The target was DhaM, the phosphoryl donor subunit of dihydroxyacetone kinase from Macrococcus armenti, or possibly one domain of it: MEILIVSHSEDVAKGTKVLLEQMAKDVVVKTTGGINGEIGTSIDDIIEMFDSVEGEAICFYDIGSSKMNIEMALEMNDYSNIHIAHYPVLEGAFLASVESILGKNTDEIFESLAQNFKEKIK

The starting binder was a nanobody of 118 residues: QVQLQESGGGLVQPGGSLRLSCIASGRTSYIIFSGWFRQVPGKERTFVSGIFAQNNTQYYVNSVKGRFTISRDRAKNTVYLQMNSLKPEDTAVYYCAAIDLSELVAYWGQGTQVTVSS

The predicted pose of the binder on its target:
């Protein structure tokens, strides 16, 4: 199972990945963020990341513009294996990473996310 | 700017018990997760147990479930790992870790040796 992070900031996305990999060495973490060294998200980069996923994935995002680009990417291709989490990106991705190394599936992880965090406004 | 100090390791017979302690000092108010990892020489450090600060949710790898218990004393900034029914395969250096997501950093202790031998 893979953890995906879409952030408007390249540094936040990469920093989160490095931290998660220290804690959950067997969890695959993929990130995208920033546009030419500036704040933003690229739908093409999101599609490239989604296309690279093997198996099931949970995708976290930071802000509404990242969410909009994710939603557009989901409309362009069949990504039924990619589950979008509307929960705090750092705390949620960390919890998901811990539960993934413990062998929980996506349904179980979403139950834990809902129990631990308030869902973002869609 | 968090320092972690482990204690409680040692030599014990199979079936014995040890209690590990991890005392945190410095700016601990942003720690969201604390836990224990272990490392056998020549192998990667692996997760053993952790506790989520917000709601005290506890996590254990399957090989230690029912034998190990993690707990926390907030007043003392201390995380404990009670290790019962110890087996030779539990022999490792045990490291305490604390996660600060606001700075995207993990803090690590120096490690404490646990040896389970007949």
């Amino acid at each position: 199972m893979e953890i995906l992070i879409v952030s408007h900031s390249e540094d936040v996305a990469k920093g989160t990945k490095v931290l998660l990999e220290q804690m959950a060495k067997d969890v695959v973490v993929k990130t995208t963020g920033g546009i030419n060294g500036e704040i933003g998200t690229s739908i093409d980069d999101i599609i490239e990341m989604f296309d690279s996923v093997e198996g099931e994935a949970i995708c976290f995002y930071d802000i509404g513009s990242s969410k909009m680009n994710i939603e557009m990417a989901l409309e362009m291709n069949d990504y039924s294996n990619i589950h979008i989490a509307h929960y705090p990106v750092l705390e949620g991705a960390f919890l998901a990473s811990v539960e993934s190394i413990l062998g929980k599936n996506t349904d179980e992880i979403f139950e834990s996310l809902a129990q631990n965090f308030k869902e973002k406004i869609k | 700017q968090v320092q972690l100090q482990e204690s409680g390791g040692g030599l014990v017979q199979p079936g014995g018990s040890l209690r590990l302690s991890c005392i945190a000092s410095g700016r601990t108010s942003y720690i969201i997760f604390s836990g224990w990892f272990r490392q056998v020489p020549g192998k990667e450090r692996t997760f053993v147990s952790g506790i989520f600060a917000q709601n005290n949710t506890q996590y254990y790898v399957n090989s230690v479930k029912g034998r190990f218990t993690i707990s926390r004393d907030r007043a003392k900034n201390t995380v404990y790992l009670q290790m019962n029914s110890l087996k030779p395969e539990d022999t490792a250096v045990y490291y305490c870790a604390a996660i600060d997501l606001s700075e995207l950093v993990a803090y690590w202790g120096q490690g404490t040796q646990v040896t389970v031998s007949s």

The site was a largely helical, nonpolar surface that included target Leu19, Met23, Leu90, Phe94, Val98 and Leu102, along with polar residues such as Lys25, Glu91, Glu99 and Asn116. The nanobody met it with all three CDR loops and part of its framework. Residues are numbered sequentially along each chain, without an antibody numbering scheme. All structures, and all judgments of stronger, weaker or unchanged binding, were computed rather than measured. Each variant was made from the working design, the best one found up to that point.

The first mutation, phenylalanine 33 to tyrosine in CDR1, was predicted to reduce affinity. Phenylalanine had rested against target Phe94 and Val98, whereas tyrosine kept only Phe94. The added hydroxyl may have been hard to accommodate among these particular neighbours, and the mutation was set aside.

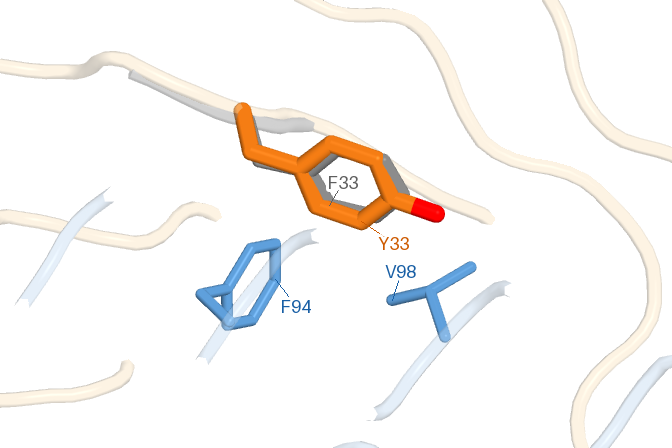
Phenylalanine 33 (gray) to tyrosine (orange), with target Phe94 and Val98 (blue). Here and below, any dashes link polar atoms that lie close in one sampled model; the discussion ignores those that don't recur across predictions.

For the alanine 53 to valine variant, in CDR2, the computed verdict was a roughly equivalent binder. Neither residue made lasting contact with the target, so the extra methyl groups apparently had nothing to cover. Alanine stayed.

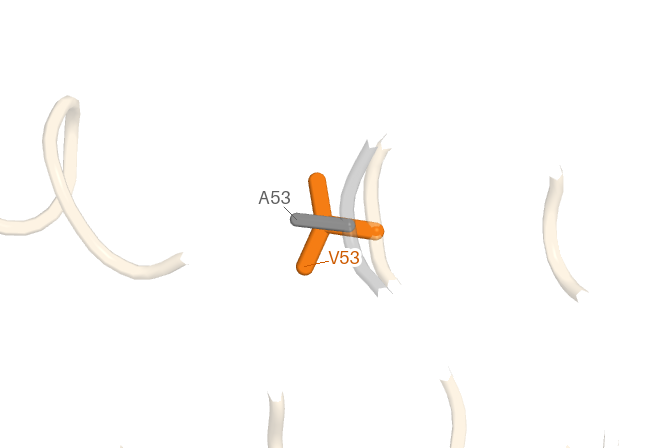
Alanine 53 to valine, with no target residue near enough to be drawn.

With isoleucine 32 to tryptophan and phenylalanine 33 to isoleucine, the modelled complex seemed far more loosely bound. Both original CDR1 residues had touched target Phe94, and the variant could not be placed reliably on the target. Added bulk at 32 or the lost ring at 33 might have been responsible. Neither mutation was kept.

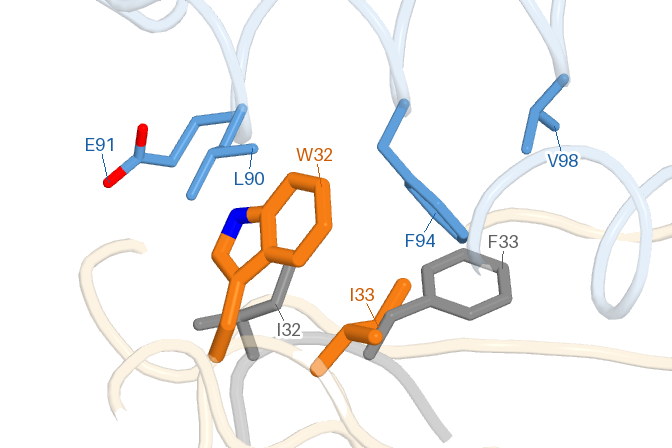
Isoleucine 32 to tryptophan and phenylalanine 33 to isoleucine, with target Leu90, Glu91, Phe94 and Val98.

Mutating tyrosine 59 to valine in CDR2 greatly loosened the binder's predicted grip. Tyrosine had lain across target Val98, Glu99 and Leu102 and formed a hydrogen bond to Glu99. No dependable binding geometry emerged with valine, which was probably too short to span that surface, so tyrosine remained.

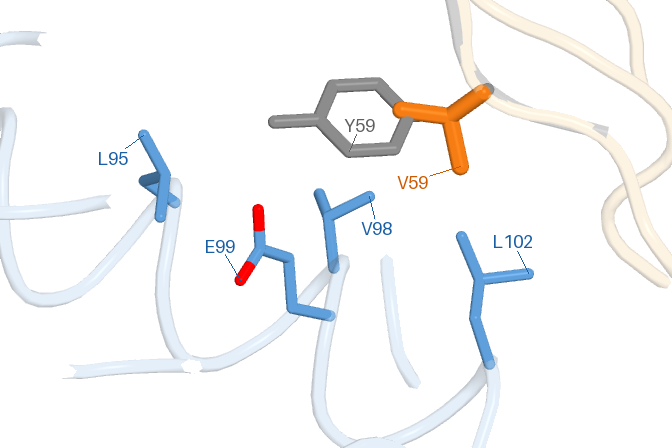
Tyrosine 59 to valine, laid onto the earlier design's pose, with target Leu95, Val98, Glu99 and Leu102.

Threonine 57 to serine, also in CDR2, was computationally classified as strongly affinity-reducing and was dropped. Threonine had only grazed target Asn116, yet removing its methyl group left the binder's placement uncertain. So light a contact did not explain so large an effect.

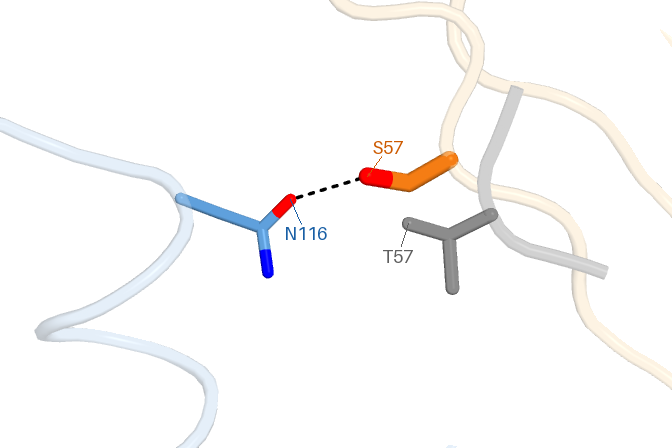
Threonine 57 to serine, with target Asn116.

The tyrosine 59 to phenylalanine variant was predicted to be about as good a binder as the working design, and did not replace it. The hydrogen bond to target Glu99 disappeared, but the ring still covered Val98, Glu99 and Leu102 and also reached Leu95. Set beside the valine result, this suggested that the ring mattered much more than the hydroxyl.

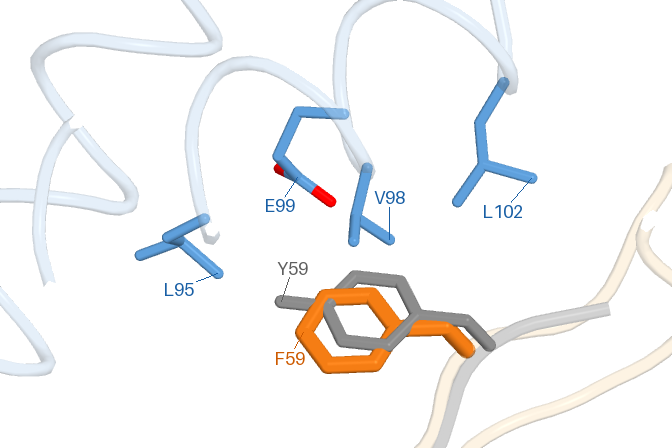
Tyrosine 59 to phenylalanine, with target Leu95, Val98, Glu99 and Leu102.

With phenylalanine 52 to methionine in CDR2, the modelled complex seemed about as tightly bound as before. Phenylalanine had no persistent target partner at this stage, and the flexible methionine merely brushed target Phe117. The working design was unchanged.

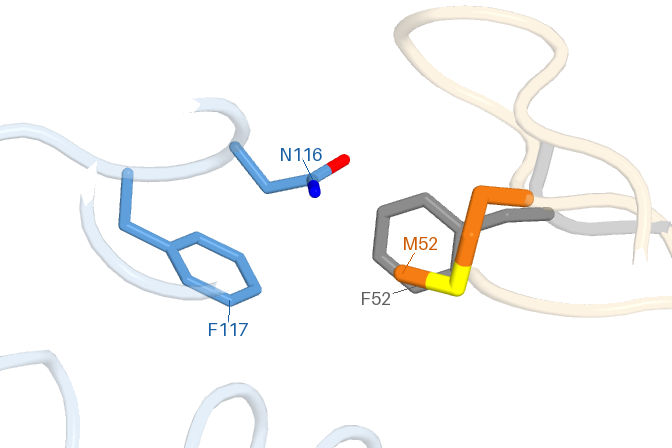
Phenylalanine 52 to methionine, with target Asn116 and Phe117.

The binder was next altered by tyrosine 59 to phenylalanine together with leucine 101 to tryptophan in CDR3, and its expected grip loosened sharply. Leucine had fitted against target Leu90 and Glu91, while the variant gave no trustworthy arrangement and was discarded. Since the mutation at 59 had been tolerated alone, the likelier cause was tryptophan, perhaps because its broad, rigid ring could not fit where leucine did.

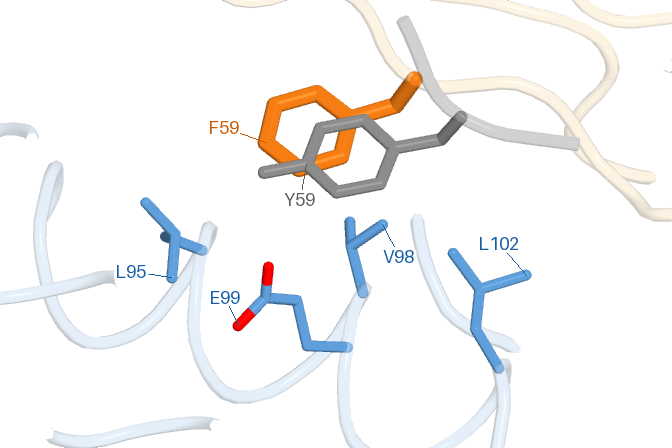
Tyrosine 59 to phenylalanine in the double variant, with target Leu95, Val98, Glu99 and Leu102.

Tyrosine 59 to serine combined with leucine 101 to tyrosine was predicted to reduce affinity greatly. One mutation removed the ring lying on target Val98 and Leu102, and the other enlarged the residue beside target Leu90. No reliable complex resulted, the two effects could not be separated, and the pair was rejected.

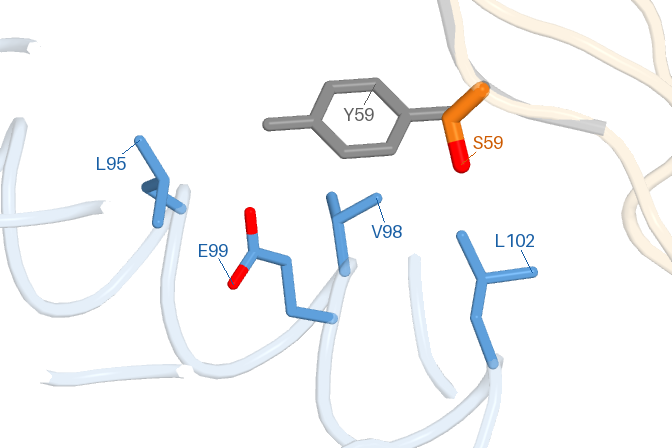
Tyrosine 59 to serine, laid onto the earlier design's pose, with target Leu95, Val98, Glu99 and Leu102.

For phenylalanine 33 to tyrosine with leucine 101 to isoleucine, the computed verdict was a severely impaired binder. The model was too uncertain to show what became of the contacts with target Phe94, Val98, Leu90 and Glu91. The loss exceeded that from tyrosine alone, which suggested that even moving the side chain's branch point at 101 was costly in this combination. The starting sequence remained the working design.

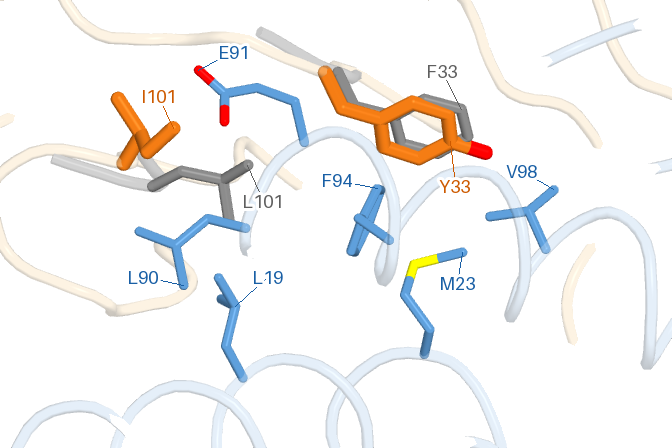
Leucine 101 to isoleucine and phenylalanine 33 to tyrosine, with target residues including Leu90, Glu91, Phe94 and Val98.

With isoleucine 32 to glutamine, the modelled complex seemed more tightly bound. Isoleucine had touched target Phe94, whereas glutamine held no steady contact. Meanwhile, binder Leu101 gained target Phe94 and lost Leu90. The benefit may therefore have been indirect, with a polar residue at 32 letting CDR3 settle differently. This variant became the working design.

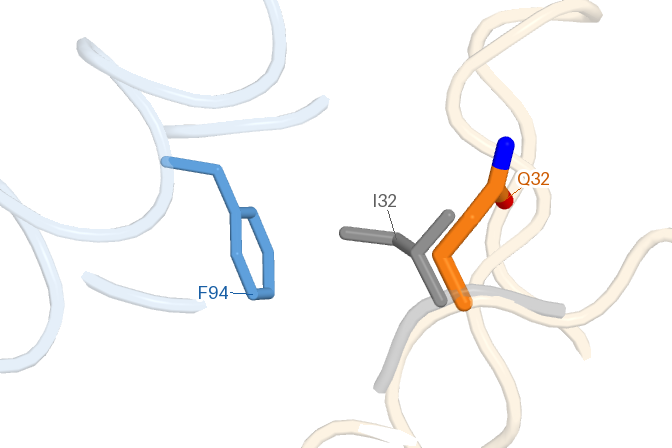
Isoleucine 32 to glutamine, with target Phe94.

Phenylalanine 33 to tyrosine was then made in this new background, and the predicted grip loosened. Both rings lay against target Phe94, so no lost partner accounted for the difference. Phenylalanine was retained.

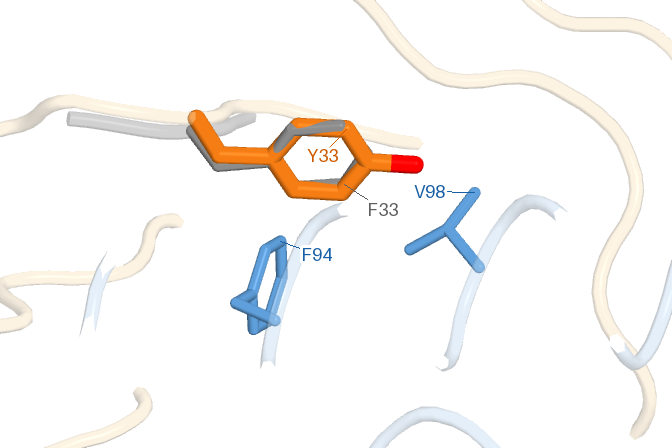
Phenylalanine 33 to tyrosine, with target Phe94 and Val98.

Isoleucine 99 to valine, in CDR3, was computed to be roughly affinity-neutral. Although one carbon smaller, valine reached the same nonpolar cluster of target Leu19, Met23 and Phe94. Either branched side chain appeared adequate, and the working design stayed as it was.

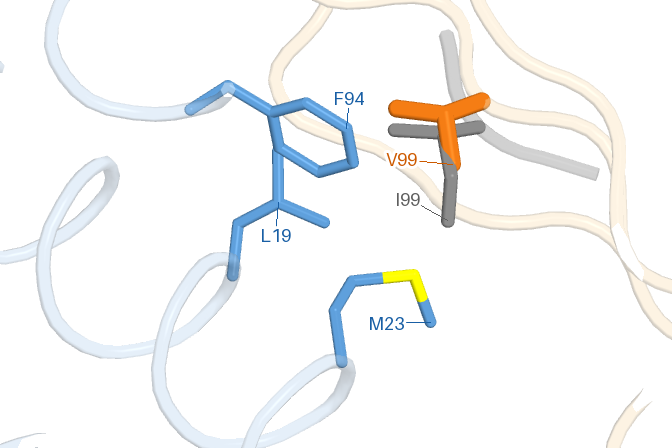
Isoleucine 99 to valine, with target Leu19, Met23 and Phe94.

The leucine 104 to valine variant, also in CDR3, was predicted to be an impaired binder and was not kept. Leucine had contacted target Gly15, Thr16 and Leu90, while valine kept Leu90 and exchanged the other two for Leu19. Glycine leaves a shallow hollow on a helix, which the longer leucine probably filled better.

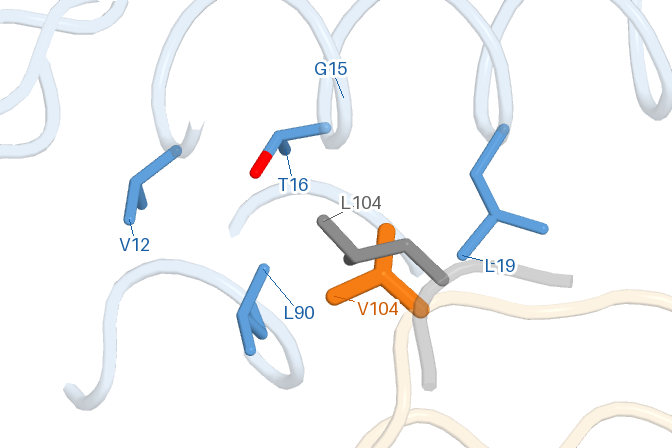
Leucine 104 to valine, with target Val12, Gly15, Thr16, Leu19 and Leu90.

With phenylalanine 33 to tyrosine and isoleucine 99 to valine together, the modelled complex seemed more tightly bound. Their target partners were unchanged: Phe94 for residue 33, and Leu19, Met23 and Phe94 for residue 99. Separately, tyrosine had been unfavourable and valine neutral, so the gain belonged to the pair. Because both met Phe94, the smaller valine may have made room for the hydroxyl. Both mutations entered the working design.

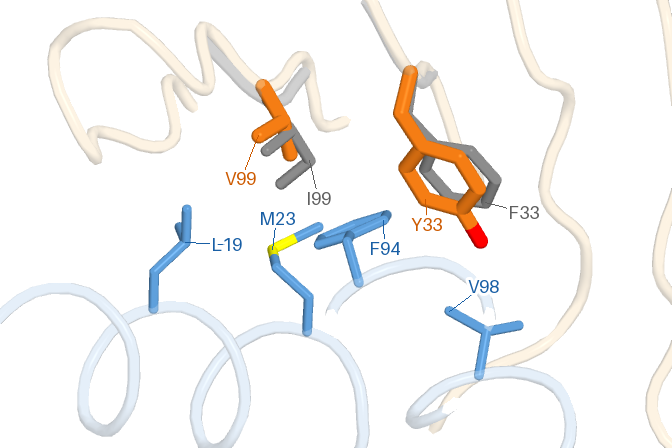
Isoleucine 99 to valine and phenylalanine 33 to tyrosine, with target Leu19, Met23, Phe94 and Val98.

Changing threonine 57 to leucine loosened the binder's expected grip. Threonine by now formed a hydrogen bond to target Asn116, whereas leucine could form none through its side chain and only skimmed Leu95 and Asn116. Given the earlier serine result, both the hydroxyl and the branched shape may have mattered. Threonine stayed.

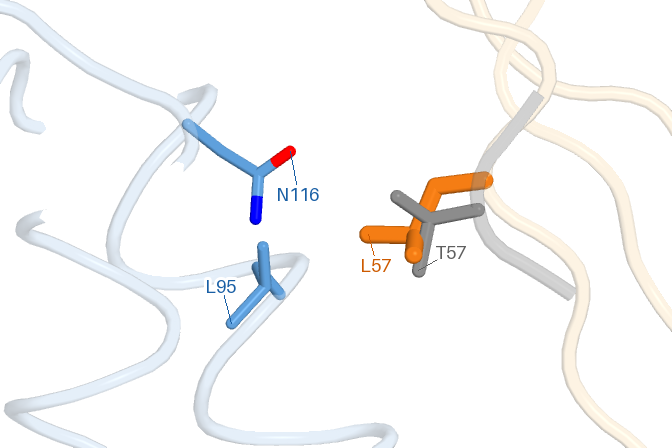
Threonine 57 to leucine, with target Leu95 and Asn116.

Glutamine 32 to phenylalanine was predicted to enhance affinity. Where glutamine had lacked a stable partner, the ring settled against target Glu91, Phe94 and Phe117, while binder Leu101 gave up its contact with Phe94. Joining two target aromatic rings plausibly buried enough nonpolar surface to outweigh that loss, and the mutation was adopted.

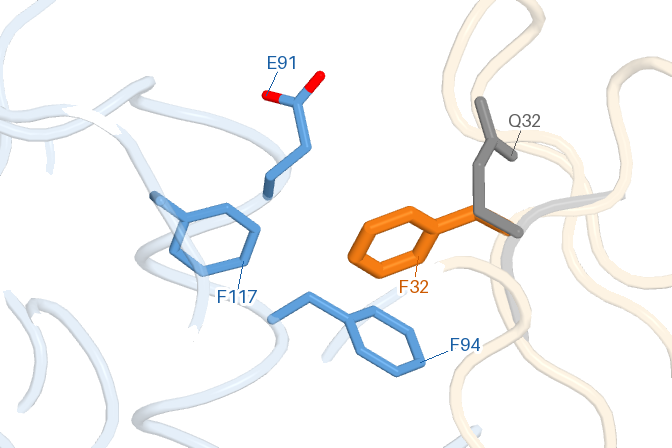
Glutamine 32 to phenylalanine, with target Glu91, Phe94 and Phe117.

The best design overall thus carried Phe32, Tyr33 and Val99. Its interface was modelled with confidence, and it was predicted to bind far better than the starting nanobody. Its sequence was: QVQLQESGGGLVQPGGSLRLSCIASGRTSYIFYSGWFRQVPGKERTFVSGIFAQNNTQYYVNSVKGRFTISRDRAKNTVYLQMNSLKPEDTAVYYCAAVDLSELVAYWGQGTQVTVSS

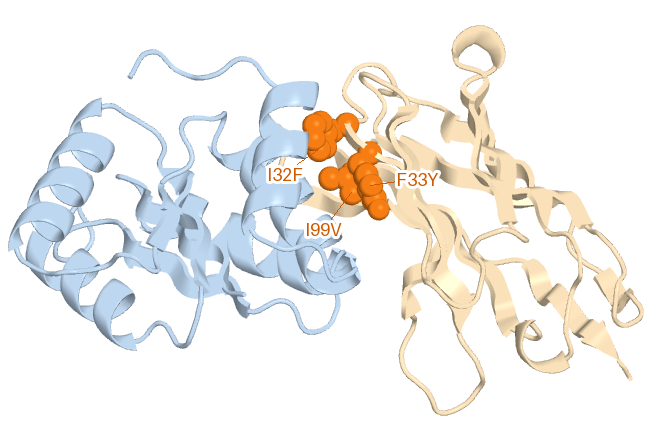
The whole final complex, with the target in pale blue, the binder in pale orange and the side chains that differ from the start as orange spheres.

Overall, the predictions favoured a binder that surrounded target Phe94 with closely fitted, largely nonpolar side chains. In the final model these were Phe32, Tyr33, Phe52 and Val99, with tyrosine at 33 favoured only alongside valine at 99. That pair also joined framework Phe37 and Trp108 around target Met23. Binder Glu44, Phe47 and Asn55 met target Lys25, Leu102 and Asn116 respectively, although these three, like Phe37 and Trp108, were never varied.

Elsewhere on the binder, the predictions favoured an aromatic ring at 59, with or without a hydroxyl, threonine at 57, and leucines at 101 and 104 against target Leu90. Positions 52 and 53 each tolerated the one alternative tried. The predictions argued against shortening 59 or 104, against serine or leucine at 57 and, on the evidence of double variants only, against aromatic rings or isoleucine at 101 and against tryptophan at 32 paired with isoleucine at 33.